# Mutating a minibinder against the Veg protein

Our target was the Veg protein from Bacillota.

Target sequence: MAVEKHTTVEDIKHHLEENVGRKVFIRAHKGRRRYLETEGVLVQTYPKLFVVNLDQSNAVRRRSYTYADVLTENVEVTIDNQRVGFN

Starting binder: MNLLKRKFAEEQLESFIMKVAAKRGGEEISDKEGKSLYKEFLEKLRNGAKGNSKIVSYIDEQIKKLESFKTFEEIENGAIVAVEKIIKILQ

Modelled complex:
Amino acid sequence: MAVEKHTTVEDIKHHLEENVGRKVFIRAHKGRRRYLETEGVLVQTYPKLFVVNLDQSNAVRRRSYTYADVLTENVEVTIDNQRVGFN
Amino acid sequence: MNLLKRKFAEEQLESFIMKVAAKRGGEEISDKEGKSLYKEFLEKLRNGAKGNSKIVSYIDEQIKKLESFKTFEEIENGAIVAVEKIIKILQ
């Protein structure tokens, strides 16, 4: 019988901490079944949130997401073709 | 505190982002409400930075710039960049 594993906020945080500087693919819900799909670089982690620098042509490129949003799948983060929090 | 510390700046960013998330609760936050929260955030950082003229001057510039912002994305980006800059000055 396979042992069931549970992803936690701390697991997601550790995964992202290990990948600062890496290219990320983001799919984030914007509400009302709208979402943003984009690419960027993971530039910083904080205790409860992380920051990406979106691959955009303007200076308004910083976005933040919480680790809880990744856990609840309101934000999907992919690094090296592996989805963070669901390996 | 007489000098702003990295941990305090990080906590203010997290507090700001969490307030925005709570107010969004399935609805968009208004530009006016976002500016008010951002100004409060900047003022807390300024108060904590009392005695560091480089940080105080930078924050005063951001408060002035805030009046020209038109979107929440500009405000979120501004808060993130402000904390990045402050941490760099503190290094």

Every structure and binding effect here, however believable, was computed rather than measured.

## Helix 1 and the patch from Tyr46 to Leu49

We began with E14D and E73Q, and the predicted call was: far worse. The binder's Glu14, in helix 1, had rested against the target's Pro47 and Leu49 and hydrogen-bonded to the Lys48 backbone. Aspartate, a carbon shorter, kept that bond and lay against Pro47 and Lys48, but no longer reached Leu49. In helix 4, Gln73 lost the glutamate's charge and its faint contact with the target's Arg63, and the binder's Ile80 also left that arginine. Either mutation could have been responsible, and the parent sequence stood.

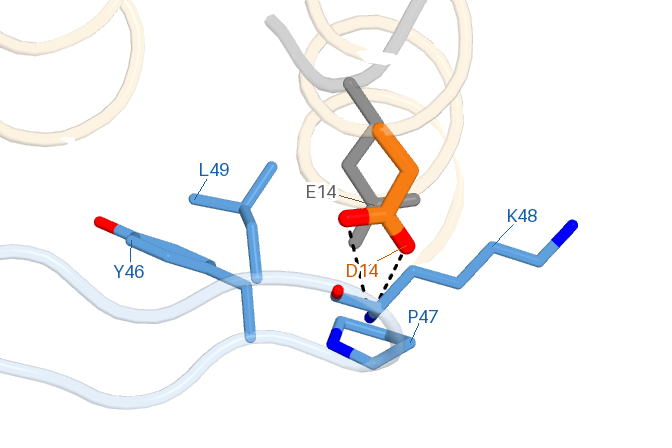
E14D beside the target's Tyr46, Pro47, Lys48 and Leu49, with the old side chain gray, the new one orange and target residues blue. Only one of the repeated predictions is pictured each time, with dashes for its possible hydrogen bonds; the text follows the consensus of the predictions, so the two can differ.

In the next step, the sequence containing E14F, E43L, E73D and V81I was predicted to bind the target more tightly. Phe14 traded the backbone hydrogen bond for contact with the target's Lys48, Leu49 and Thr66, where a ring could plausibly cover nonpolar surface. Asp73 formed a salt bridge with the target's Arg63, which Glu73 had only grazed. Ile81 brushed the target's Arg62 as valine had, and position 43, in helix 2, stayed off the interface. The binder's Leu13 also gained the target's Leu49 and its Ile87 gained Tyr46, while its Ile17 lost Leu49.

The ring and the salt bridge were the likeliest contributors, though neither was isolated here. All four mutations entered the parent sequence.

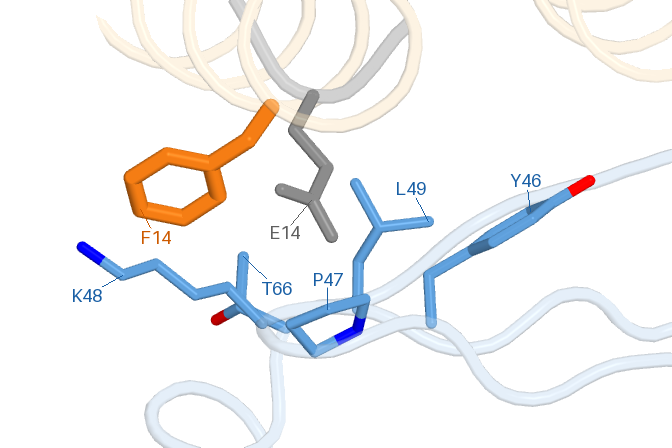
E14F with the target's Tyr46, Pro47, Lys48, Leu49 and Thr66.

## Helix 4, the Arg62–Ser64 strand and their surroundings

L13I, E76D, I81F and E84L together were expected to render the binder far less potent than the parent sequence at binding the target. The complex could not be modelled reliably, so we could reason only from the old contacts. The binder's Glu76 had paired with the target's Arg63 and hydrogen-bonded to Ser64, and its Glu84 had paired with Arg62. Shortening one acid and removing the other may have weakened the hold on this positive strand. Changing the branching at position 13 or crowding position 81 could also have mattered. We kept none of them.

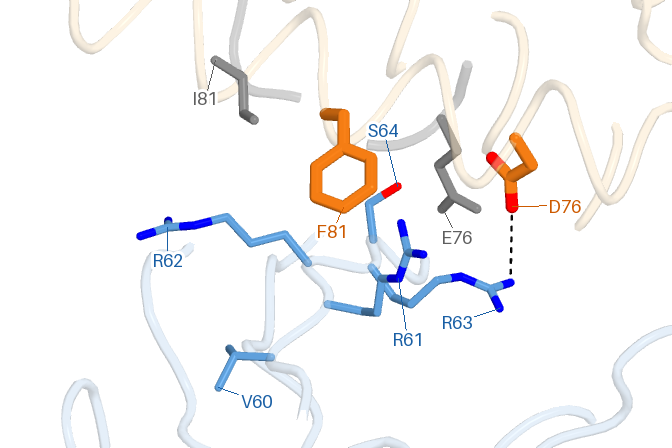
E76D and I81F with the target's stretch from Val60 to Ser64.

Then came L13I, F14Y, R24F and E76H, and the computed call was: far worse. Again, no dependable binding geometry emerged. Replacing the binder's Arg24 removed a positive charge near the target's Arg63, which in principle should ease repulsion. But histidine took away Glu76's negative charge, tyrosine added a hydroxyl to the ring facing the target's Leu49, and isoleucine reshaped the contact with Tyr46. This step shared L13I and the loss of Glu76 with the previous one, making both suspects. The parent sequence was unchanged.

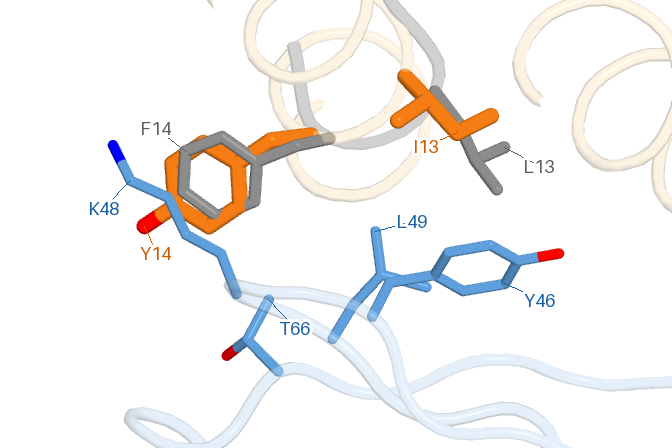
F14Y and L13I with the target's Tyr46, Lys48, Leu49 and Thr66.

The sequence containing K5I alone was predicted to bind the target more tightly. Position 5, early in helix 1, made no lasting target contact as lysine or as isoleucine, so contacts did not explain the gain. An indirect effect on the binder's fold or charge was conceivable. Ile5 joined the parent sequence.

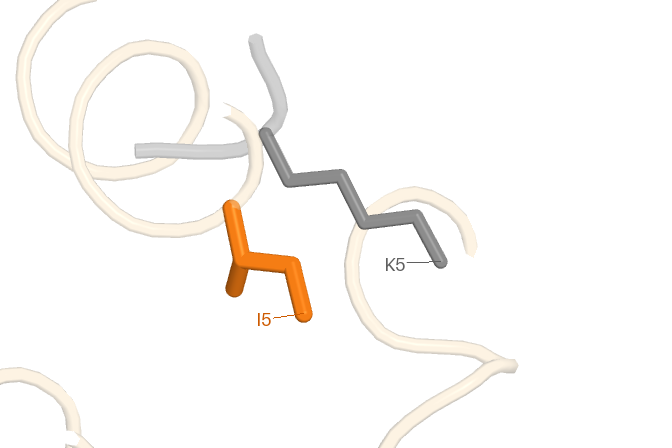
K5I, with no target residue near enough to show.

E74Q with E76Q was expected to leave the binder far less potent at binding the target. Both mutations turned a helix 4 acid into a neutral amide of similar size. Position 74 had no stable contact on either side of this comparison. Gln76 kept the hydrogen bond to the backbone of the target's Ser64 but lost the other bond to that serine. The binder's Leu13 left the target's Tyr46, and new contacts, from its Ile17 to Ser64 and its Asp73 to Arg61, apparently did not compensate. The inference was that this arginine-rich surface favored negative charge, and we retained both glutamates.

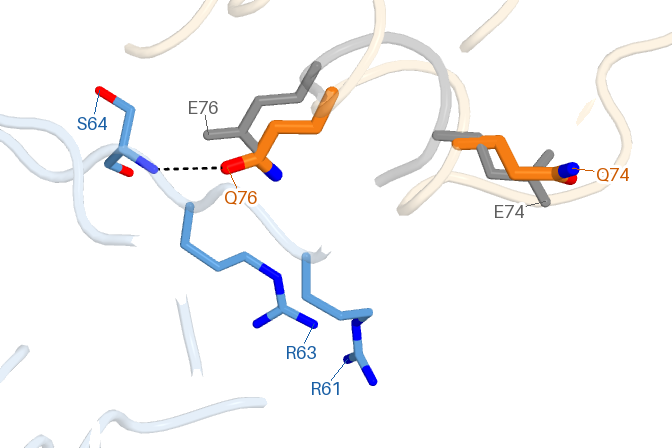
E76Q and E74Q with the target's Arg61, Arg63 and Ser64.

The next step combined F14Q, D73T, I80T and I87N, and the predicted call was: far worse. The new complex was too uncertain to read. In the parent sequence, Ile80 had nestled against the target's Val51, Arg62 and Arg63, Phe14 against Lys48 and Leu49, and Ile87 against Tyr46. All three became polar, while Asp73 lost the charge behind its salt bridge. Probably too much was removed at once, though we could not divide the blame. The set was dropped.

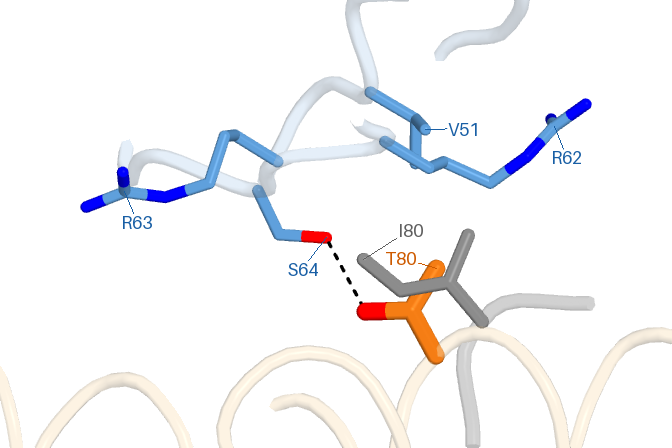
I80T with the target's Val51, Arg62, Arg63 and Ser64.

## The binder's body and the length of helix 1

The sequence containing K44R was predicted to bind the target with about the same tightness. The mutation preserved a positive charge in helix 2, where neither side chain held a target contact, so little change made sense. Lys44 stayed.

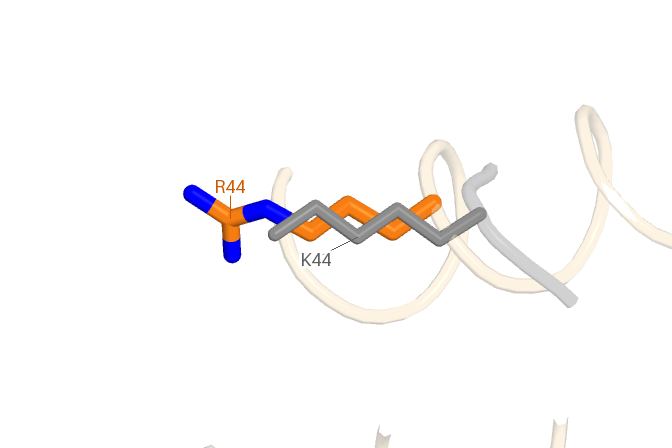
K44R, with no target residue within drawing range.

F14M with I17M was expected to make the binder far less potent than the parent sequence at binding the target. Both original residues had leaned on the target's Leu49, and Phe14 on Lys48 as well. No trustworthy arrangement was found for the double mutant. Methionine is hydrophobic but flexible, which suggested that this patch needed a defined shape as well as nonpolar character. Neither mutation was kept.

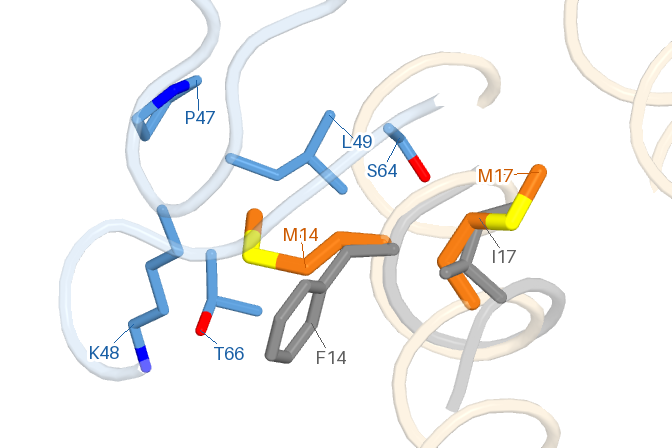
F14M and I17M with the target's Pro47, Lys48, Leu49, Ser64 and Thr66.

For G26D, the computed call was: worse. Neither residue at this helix 1 position touched the target consistently, leaving the loss unexplained by contacts. Glycine near a helix end can adopt backbone angles that other residues find costly, so the cause may have lain within the binder. Gly26 remained.

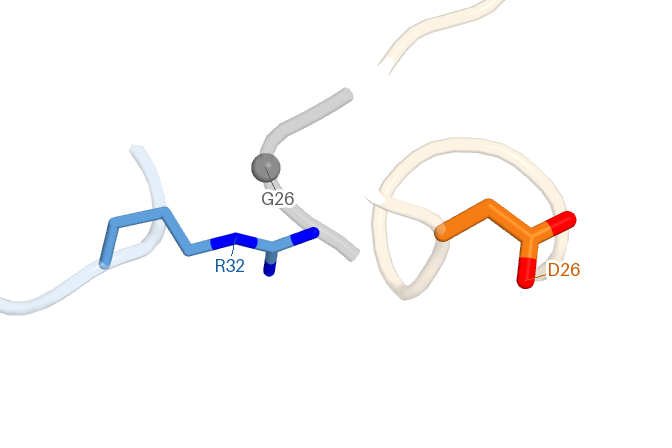
G26D and the target's Arg32, with the earlier binder superimposed on the new pose.

The sequence containing E27G and I55V was predicted to bind the target more tightly. Position 27 lay in a binder loop and position 55 in helix 3, and neither engaged the target before or after. A freer loop or a smaller side chain in helix 3 might have let the helices settle differently, but that was conjecture. Both mutations were carried into the parent sequence.

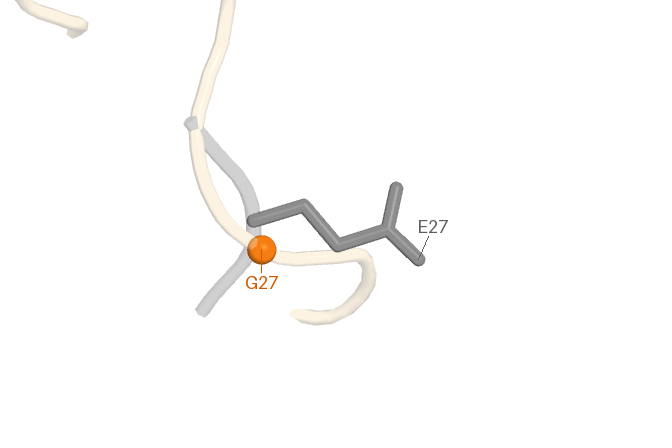
E27G, with no target residue close enough to appear.

## Around Tyr46, Leu49 and Ser64

L13F with F14M was expected to render the binder far less potent at binding the target. Phe13 kept the target's Tyr46 and added Leu49, while Met14 kept Lys48 and Leu49 and added Tyr46. The binder's Val83 reached Tyr46 too. Across the interface, however, its Asp73 lost the salt bridge and contact with the target's Arg63, and its Glu74 left Val60. Reshaping one patch seemed to have disturbed the other, so extra local contacts were no guarantee of a better design. The parent sequence stood.

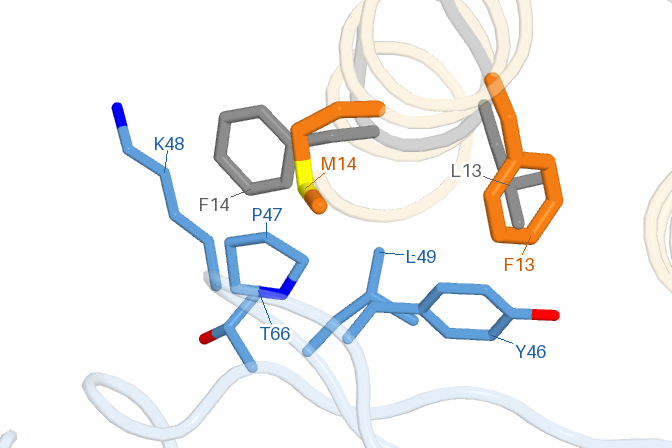
F14M and L13F with the target's Tyr46, Pro47, Lys48, Leu49 and Thr66.

For F14V on its own, the predicted call was: worse. Valine still touched the target's Lys48 and Leu49, but the binder's Ile87 lost Tyr46. This step isolated position 14 and supported a real contribution from phenylalanine. Presumably the small, branched valine covered less surface, and it also suits helices less well. We kept Phe14.

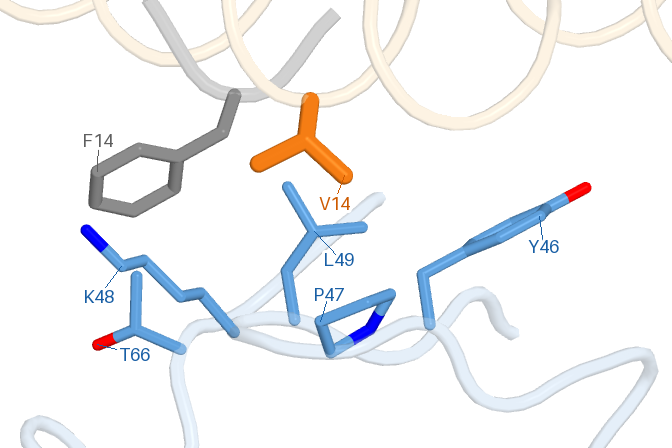
F14V with the target's Tyr46, Pro47, Lys48, Leu49 and Thr66.

The sequence containing I63F was predicted to bind the target about as tightly as before. The binder's position 63, in helix 3, had no persistent target contact with either side chain. The larger ring appeared to be tolerated without benefit and was not adopted.

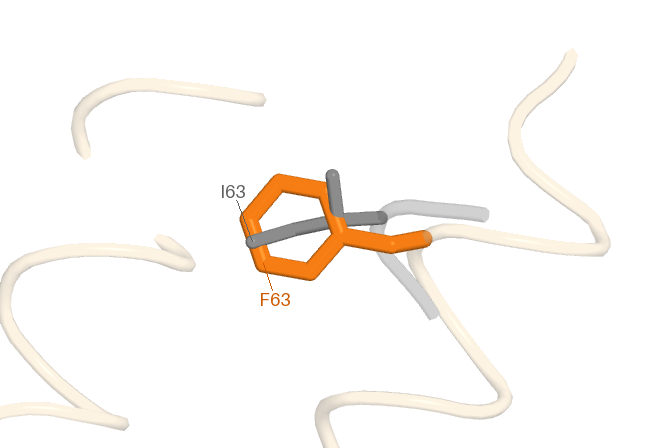
I63F, with no target residue nearby to draw.

K44R with I87H was expected to leave the binder about equally potent at binding the target. Arg44 again stayed clear of the interface. In helix 4, His87 lay against the target's Tyr46 as isoleucine had, suggesting that a more polar ring could also serve there. The parent sequence was retained.

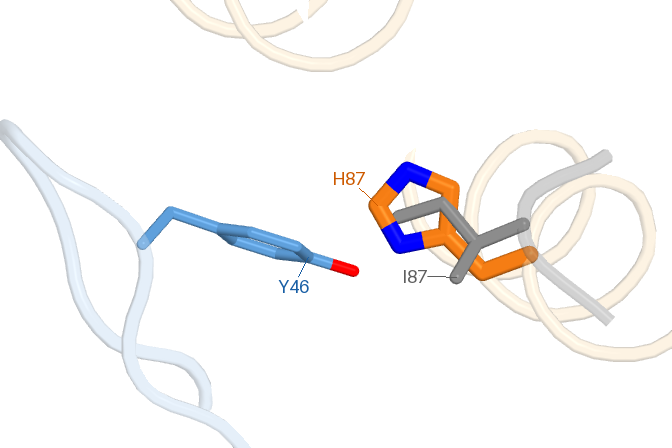
I87H beside the target's Tyr46.

For I17K with N47K, the computed call was: worse. The binder's position 47, in helix 2, made no steady contact either way. Lys17 gave up the target's Leu49, hydrogen-bonded to Ser64 and lay along Tyr65 and Thr66. Meanwhile the binder's Glu76 lost its bond to the Ser64 backbone, and its Asp73 lost Arg63. The lysine may have competed with Glu76 for the serine, and added positive charge probably suited this surface poorly. Neither mutation was carried forward.

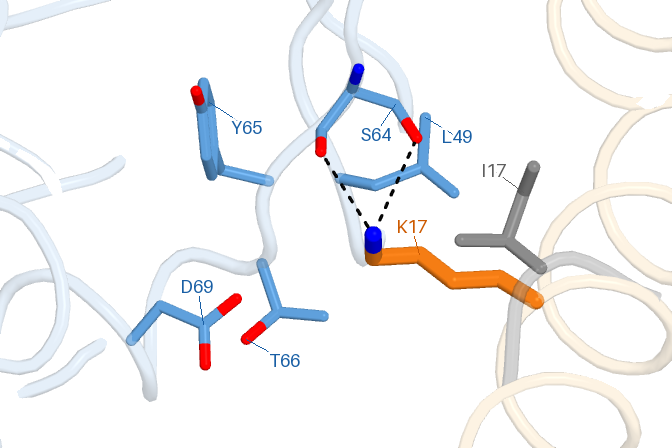
I17K with the target's Leu49, Ser64, Tyr65, Thr66 and Asp69.

## The interface as a whole

The best design carried K5I, E14F, E27G, E43L, I55V, E73D and V81I. It was predicted to bind far better than the starting binder, with a confidently modelled interface.

Its sequence: MNLLIRKFAEEQLFSFIMKVAAKRGGGEISDKEGKSLYKEFLLKLRNGAKGNSKVVSYIDEQIKKLESFKTFDEIENGAIIAVEKIIKILQ

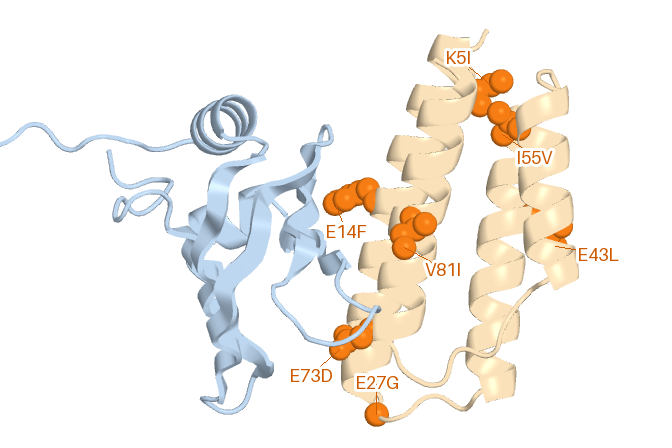
The whole final complex, with the target pale blue, the binder pale orange and side chains that differ from the start as orange spheres.

So what did this target want? Against its patch from Tyr46 to Leu49, the predictions favored well-shaped hydrophobic side chains from the binder: Leu13 on Tyr46, Phe14 on Lys48 and Leu49, and Ile17 on Leu49. Position 87 also met Tyr46 and accepted isoleucine or histidine. The binder's Glu10 and Met18 flanked this group but were never varied.

Along the target's stretch from Val60 to Ser64, the predictions favored acids around a nonpolar center. The binder's Asp73 paired with Arg63, its Glu84 paired with Arg62, and its Glu76 hydrogen-bonded to Ser64. Among them, Ile80 lay against the strand and the target's Val51, Ile81 met Arg62, and the untested Asn77 bonded to the backbone of Arg61 and Arg62.

The predictions argued against shrinking Phe14 and, less certainly because the mutations came in groups, against neutralizing the helix 4 acids, making the central hydrophobic residues polar or putting lysine at position 17. Away from the interface, they favored Ile5, Gly26 and the pairing of Gly27 with Val55, for reasons the contacts did not reveal. Above all, they favored designs that held both patches at once.